Q: What is the starting design, and how does it sit? The target is an EscE/YscE/SsaE family type III secretion system needle protein co-chaperone from Burkholderiales.

Target sequence: MPFKELNAQMQLVDELIPIRDKLQSLLMTNPVLNDQRYRASKVNLEKAMHSIISAADAIGYTPRQDE

Starting antibody Fv: VH: QVQLVQSGSELKKPGASVKVSCKASGYTFTDYYIHWVRQAPGQGLEWMGWINTKTGKPTYADDFKGRFVFSLDTSVSTAYLQISSLKAEDTAVYYCARADKVLKILDYWGQGTLVTVSS VL: DIVMTQSPLSLPVTPGEPASISCKSSQSVYSRRLRINYLAWYLQKPGQSPQLLIYWANMRFSGVPDRFSGSGSGTDFTLKISRVEAEDVGVYYCKQSYRGYAFGQGTKLEIK

Backbone model:
Amino acid sequence: MPFKELNAQMQLVDELIPIRDKLQSLLMTNPVLNDQRYRASKVNLEKAMHSIISAADAIGYTPRQDE
Amino acid sequence: QVQLVQSGSELKKPGASVKVSCKASGYTFTDYYIHWVRQAPGQGLEWMGWINTKTGKPTYADDFKGRFVFSLDTSVSTAYLQISSLKAEDTAVYYCARADKVLKILDYWGQGTLVTVSS
Amino acid sequence: DIVMTQSPLSLPVTPGEPASISCKSSQSVYSRRLRINYLAWYLQKPGQSPQLLIYWANMRFSGVPDRFSGSGSGTDFTLKISRVEAEDVGVYYCKQSYRGYAFGQGTKLEIK
């Protein structure tokens, strides 16, 4: 049972990280997001990216060393 | 907007104590840790530790275990740094900074508090 | 404890020219679980509090001009300024946040 739960938690985190990576790539390279007219959209996408990492961290079944 | 406002400069004699305050506004105080950072005159930044604003549990860097105490008053969204038995080498600017627990960044800083310890 | 070592410690630059600052950690600051390098860059302008420039090694913080860029992974990191402006003067610090927090010694950028 513990190994089955560990695998499911790791799989979900592994599914979340590519979504974060896509957002990060857009934030770094997309010229629309660097246009000041669309600053609110950039801020919201940054928040979305940060929320994905927060969710991935919270799914963790092993405490991180600095917690 | 997010703001950290620190108490004013202090002039102290060796052996005295000082308590620096850091009042936060513009956000939910317990959602973010508060870190303390020291900067001696002409020197670099030195991380002192943090305090968990939900639990009040401090964590100190090794060089700051002892005379340095972090505390909170969550009713007024304020963090405190107390330094006892002040020494001349404690002369520095002391900063508080807000830390995002997940991002592990110091995104907003107080203006700094100069503590001067001299005979 | 993770020690952060910056080079150079002093960086005189002509306005309009590029600048590059190196930061090396004594241990990896990379989280394999989250695929994040916990490395940030801060600038302290004369007489001011430090301000965040770059987080996660290469993400520009809100309001930071695109002439600032960060790169690197694991133990070796670089901050680049593509064209130095007068307002960029100050002391640059790298900081790891993987295991506790630790700052580098700082790099003082000056106009020569």

A: All structures and binding effects here come from computation rather than measurement, and numbering runs sequentially along each chain. Light-chain CDR-L1 reaches target Ile17, Arg20, Ala56 and Asp57, while CDR-L2 covers target Gln24, Met28, Met49, His50 and Ile53. Heavy-chain CDR-H3 meets the same helical stretch at target His50, Ile53 and Ser54, and CDR-L3 touches the target's tail at Gln65.

Q: What happens with light-chain Arg33 to Lys together with Arg35 to Asn?

A: The pair is predicted to be beneficial. Light-chain Arg33 forms a salt bridge with target Asp57 but lies near the like-charged target Arg64. Lysine instead rests against target Val13, Tyr61 and Pro63 and hydrogen-bonds to the backbone of Ala56, Asp57, Ile59 and Tyr61. Light-chain Asn35 gives up contact with target Ile17, keeps the backbone hydrogen bond to Arg20 and adds a side-chain bond to Asp21. Neither replacement can be credited alone, and both enter the baseline, the best design so far.

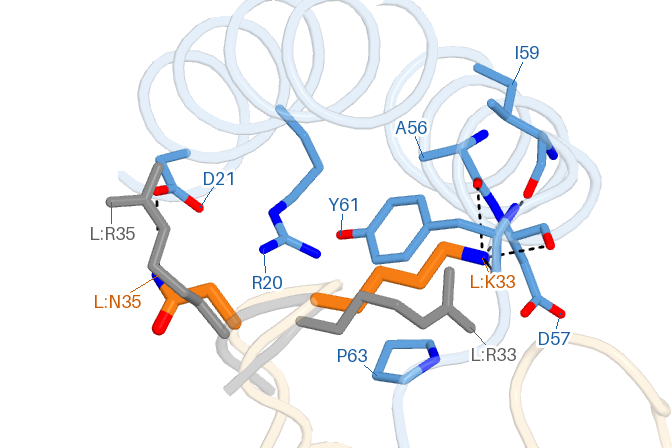
Light-chain Arg33 to Lys and Arg35 to Asn, with old side chains gray, new ones orange and target residues, including Arg20, Asp21, Asp57 and Tyr61, blue. Dashes in these pictures mark polar contacts in a single prediction; a bond that most other predictions lack is treated as absent in the text.

Q: What about light-chain Leu34 to Pro?

A: That is expected to hurt greatly. Leucine lies against target Ala56 and Asp57, and its backbone hydrogen-bonds to target Arg20. With proline, no reliable binding pose emerges, so any explanation is tentative, but its ring may distort the loop. The baseline keeps leucine.

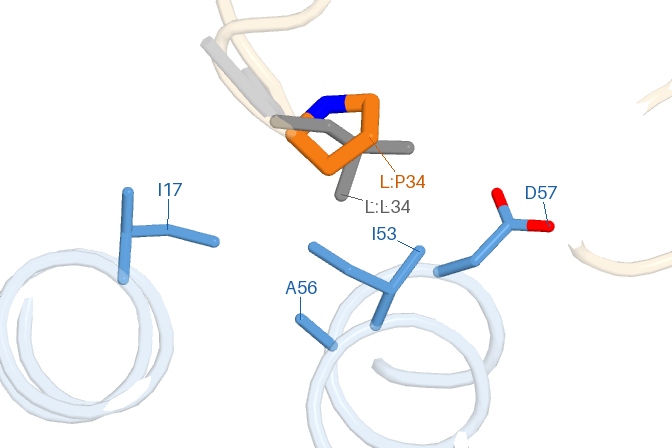
Light-chain Leu34 to Pro, laid onto the earlier design's pose, near target Ile17, Ile53, Ala56 and Asp57.

Q: And light-chain Tyr98 to His?

A: The replacement is predicted to be neutral. Tyrosine hydrogen-bonds to the backbone of target Gln65, whereas histidine finds no lasting partner, and light-chain Arg99 loses its bond to the backbone of target Glu67. These tail contacts seem to contribute little. Tyrosine stays.

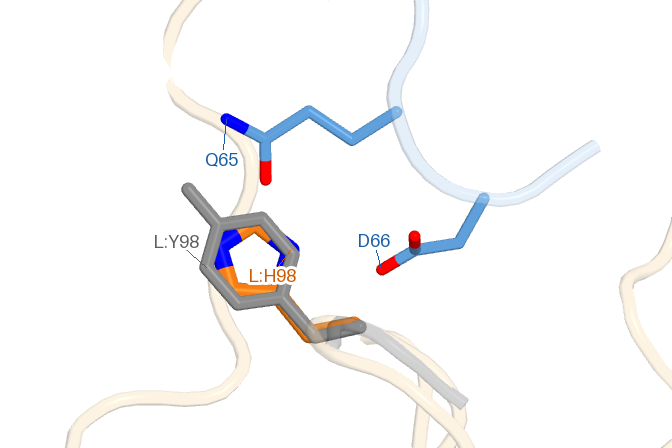
Light-chain Tyr98 to His beside target Gln65 and Asp66.

Q: How does heavy-chain Leu103 to Trp fare?

A: Predicted binding is essentially unchanged. Leucine touches target His50, and the larger ring extends to Glu46 and Met49 as well. Heavy-chain Asp100 gains a hydrogen bond to target His50, but light-chain Tyr55 and Trp56 lose their contacts with it, and light-chain Asn58 loses its bond to target Gln24. Gains and losses may cancel, and the replacement is dropped.

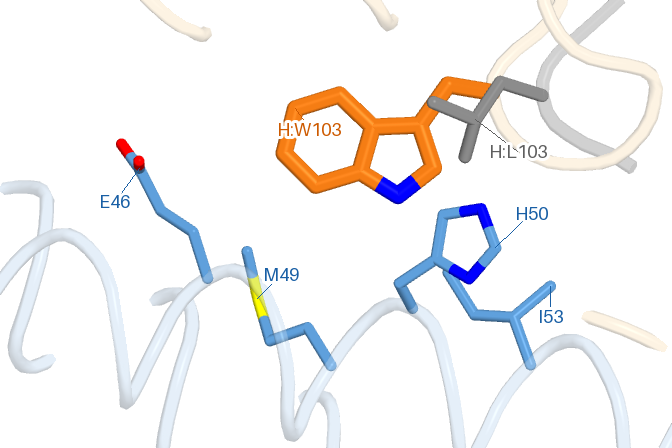
Heavy-chain Leu103 to Trp with target Glu46, Met49, His50 and Ile53.

Q: What does light-chain Leu34 to Met do?

A: It is predicted to destabilize the complex severely. No dependable pose takes the place of leucine's contacts with target Arg20, Ala56 and Asp57. Methionine is also hydrophobic, but longer and unbranched, which suggests that shape matters here. The baseline stands.

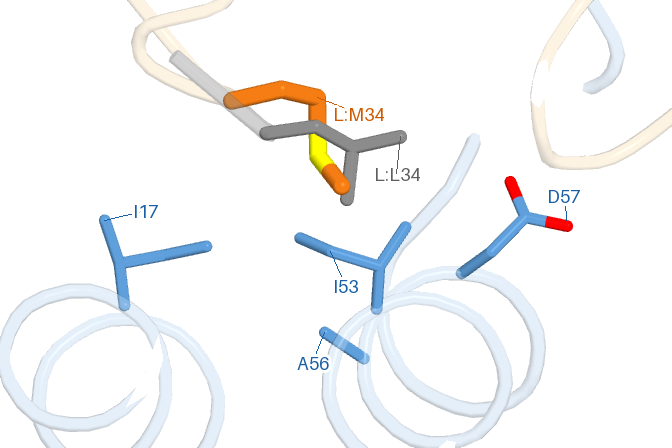
Light-chain Leu34 to Met near target Ile17, Ile53, Ala56 and Asp57.

Q: What comes of heavy-chain Val102 to Ala?

A: This design is predicted to bind more tightly. Valine rests on target Ile53 and Ser54, and alanine on Ser54 and Asp57. Light-chain Tyr55 also gains a hydrogen bond to target Glu46 and settles against His50. The smaller side chain may let the antibody seat better along the helix. Alanine joins the baseline.

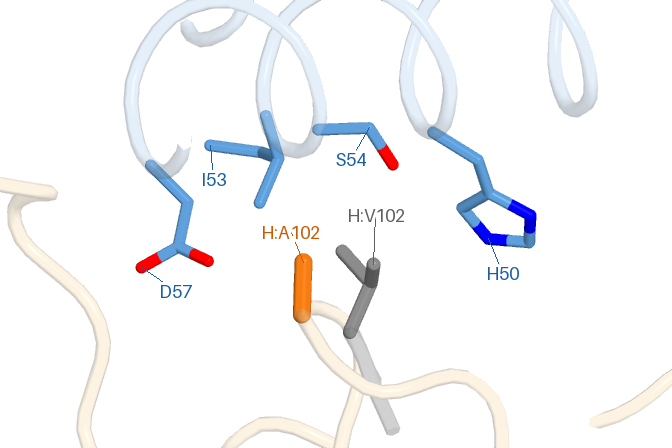
Heavy-chain Val102 to Ala with target His50, Ile53, Ser54 and Asp57.

Q: What about light-chain Lys33 to Arg?

A: The reversal is predicted to diminish binding. Arginine regains the salt bridge with target Asp57, and heavy-chain Lys57 forms one with target Asp66. However, lysine's contacts with target Val13 and Tyr61 disappear, along with its hydrogen bonds to the backbone of Ala56, Asp57 and Ile59. Its compact ammonium group probably suits the backbone carbonyls at this helix end better than a broad, flat guanidinium does. Lysine remains.

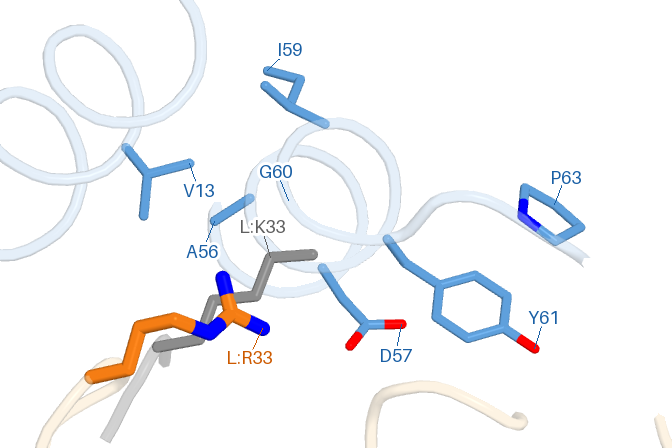
Light-chain Lys33 to Arg among target Val13, Ala56, Asp57, Ile59 and Tyr61.

Q: And light-chain Ser31 to Ile?

A: It is expected to hurt. Neither residue holds a steady contact with the target, but with isoleucine, light-chain Lys33 loses its hydrogen bonds to the backbone of target Ala56, Asp57 and Ile59. The bulkier, branched side chain may alter how the loop presents that lysine. Serine is kept.

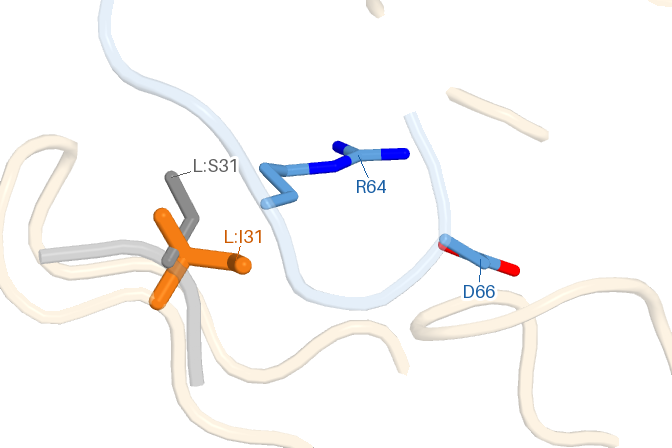
Light-chain Ser31 to Ile near target Arg64 and Asp66.

Q: How does light-chain Leu34 to His turn out?

A: The design is predicted to bind far more weakly and has no trustworthy pose. A flat, polar ring may be a poor substitute for leucine against the small methyl group of target Ala56 and the neighboring Asp57. It is not carried forward.

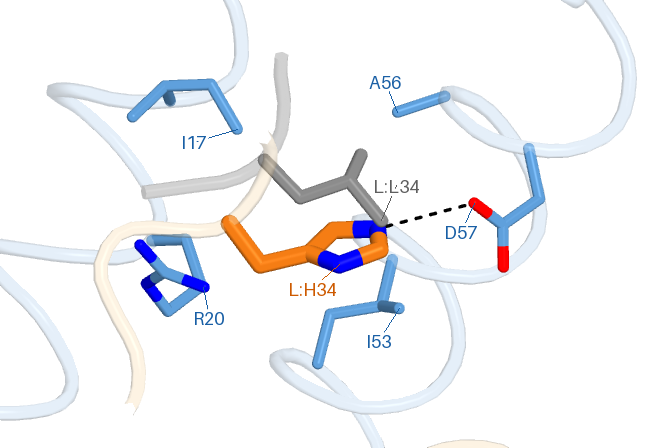
Light-chain Leu34 to His near target Ile17, Arg20, Ala56 and Asp57.

Q: What about light-chain Leu34 to Ile?

A: This is predicted to be strongly deleterious, again without a convincing pose. Isoleucine matches leucine in size and hydrophobicity but branches closer to the backbone. Taken with proline, methionine and histidine, it suggests that leucine's particular shape is needed against target Ala56 and Asp57, or to hold the loop by target Arg20. Leucine stays.

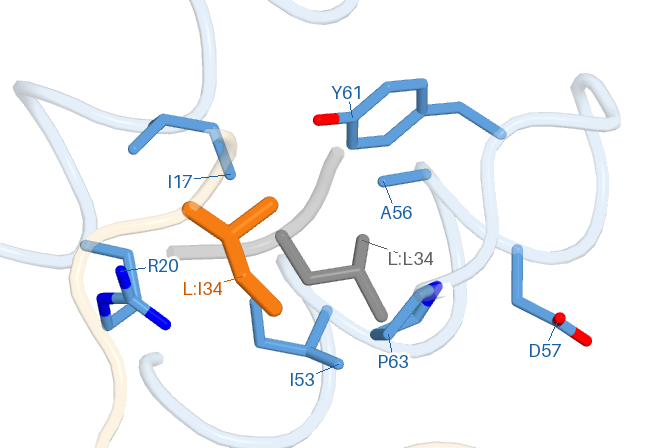
Light-chain Leu34 to Ile with target Arg20, Ile53, Ala56, Asp57 and Tyr61.

Q: What follows from light-chain Tyr55 to Trp?

A: A large loss of binding is predicted. This framework tyrosine hydrogen-bonds to target Glu46 and His50 and leans against His50. Tryptophan, bulkier and lacking the hydroxyl, keeps no consistent contact. The pose shifts, moving heavy-chain Ala102 from target Ser54 and Asp57 to His50 and breaking the backbone bond between light-chain Asn35 and target Arg20. The baseline retains tyrosine.

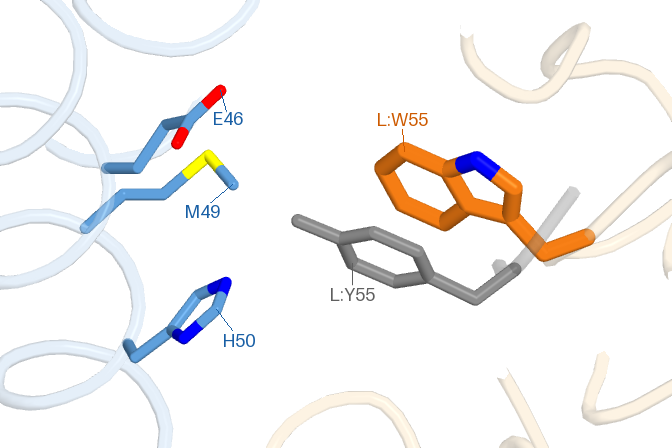
Light-chain Tyr55 to Trp with target Glu46, Met49 and His50.

Q: And light-chain Tyr55 to Val?

A: It is predicted to destabilize the complex markedly, and no pose can be assigned with confidence. Valine is short and cannot make side-chain hydrogen bonds to target Glu46 or His50. Together with tryptophan, it suggests that the site needs both tyrosine's reach and its hydroxyl. The baseline is unchanged.

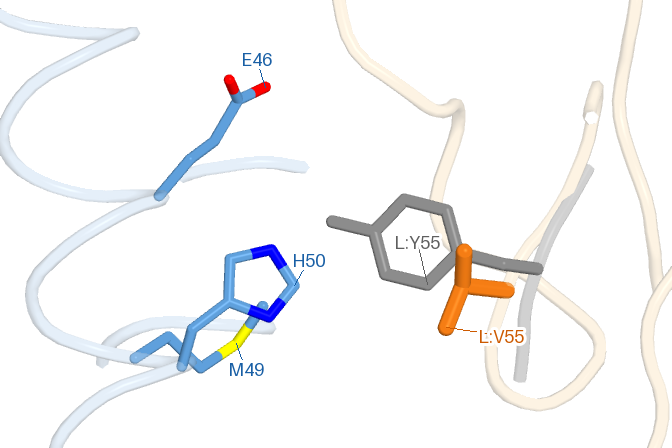
Light-chain Tyr55 to Val beside target Glu46, Met49 and His50.

Q: What does light-chain Arg99 to Ser do?

A: The predicted effect is neutral. Arginine only grazes target Gln65 in this baseline, and serine makes no persistent contact, so there seems little to lose. Arginine is left in place.

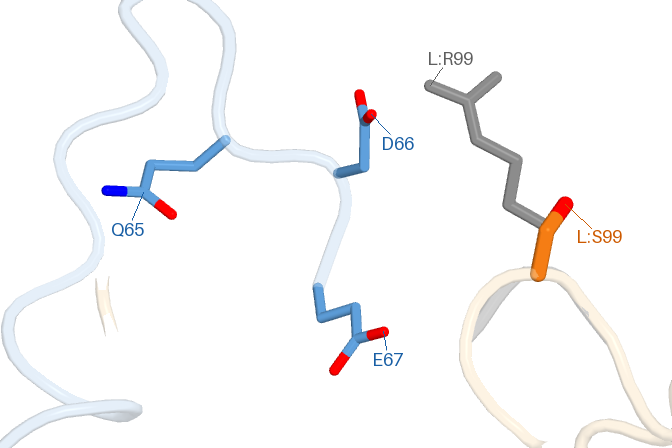
Light-chain Arg99 to Ser near target Gln65, Asp66 and Glu67.

Q: How about heavy-chain Leu103 to Ile?

A: That replacement is predicted to boost binding. Both side chains lie against target His50 and Ile53, so the contacts do not explain the gain, though a subtly better fit is possible. Isoleucine enters the baseline.

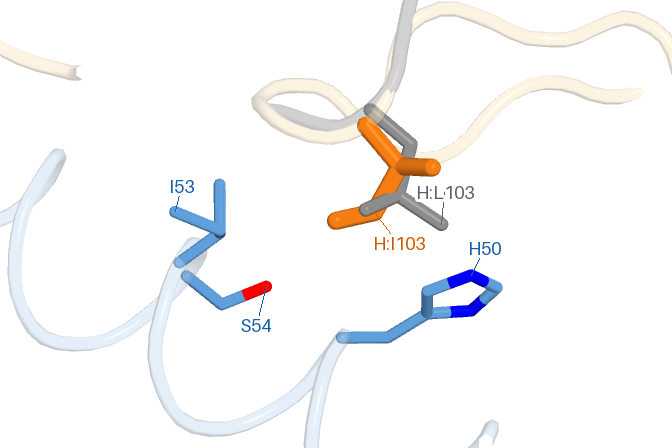
Heavy-chain Leu103 to Ile with target His50, Ile53 and Ser54.

Q: What happens with light-chain Tyr55 to Asn together with Ser62 to Leu?

A: The pair is expected to hurt considerably. Asparagine retains none of tyrosine's contacts with target Glu46, Met49 and His50. Serine only brushes target Arg39, Val43 and Glu46, while leucine meets Lys42. Heavy-chain Ala102 also loses target Ile53, and light-chain Ser31 and Arg32 lose hydrogen bonds to target Asp66. The earlier replacements make the missing tyrosine a likely cause, but leucine's share cannot be separated. Neither is kept.

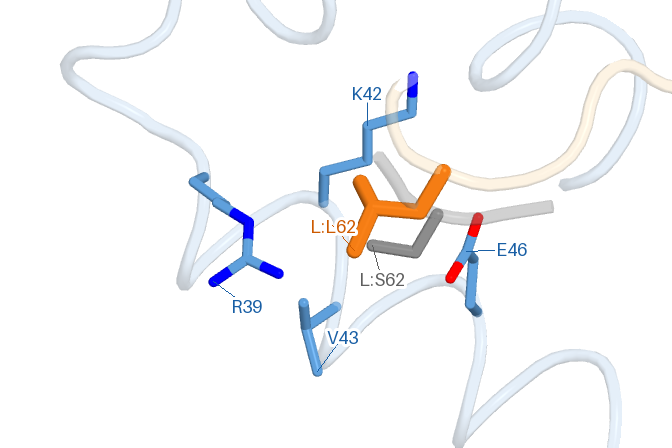
Light-chain Ser62 to Leu with target Arg39, Lys42, Val43 and Glu46.

Q: Which design is best overall?

A: It carries light-chain Arg33 to Lys and Arg35 to Asn, plus heavy-chain Val102 to Ala and Leu103 to Ile. It is predicted to bind much more tightly than the starting design, with moderate confidence in the modelled interface.

Final sequences: VH: QVQLVQSGSELKKPGASVKVSCKASGYTFTDYYIHWVRQAPGQGLEWMGWINTKTGKPTYADDFKGRFVFSLDTSVSTAYLQISSLKAEDTAVYYCARADKAIKILDYWGQGTLVTVSS VL: DIVMTQSPLSLPVTPGEPASISCKSSQSVYSRKLNINYLAWYLQKPGQSPQLLIYWANMRFSGVPDRFSGSGSGTDFTLKISRVEAEDVGVYYCKQSYRGYAFGQGTKLEIK

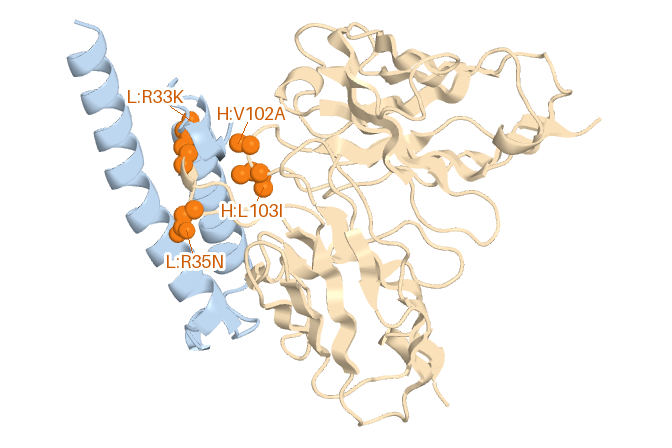
The whole final complex, with the target pale blue, the binder pale orange and side chains that differ from the start as orange spheres.

Q: What does this target want from a binder?

A: In CDR-L1, the predictions favor light-chain Leu34 against target Ala56 and Asp57, Lys33 bonding to the backbone where that helix ends, and a small Ser31 nearby. Light-chain Asn35 offers a polar partner for target Asp21, though its separate value is unknown.

Along the helix, they favor light-chain Tyr55, whose ring and hydroxyl engage target Glu46 and His50. Heavy-chain position 102 does better with a small alanine, and 103 with a branched, hydrophobic isoleucine over target His50 and Ile53. Light-chain Trp56, Asn58 and Met59 cover the patch around target Gln24, Met28 and Met49, but are not varied.

The target's tail appears less demanding, since the replacements at light-chain 98 and 99 are predicted to be neutral, as is extra bulk at heavy-chain 103. The predictions argue against arginine at light-chain 33, isoleucine at 31 and, above all, replacing light-chain Leu34 or Tyr55, even with chemically similar residues.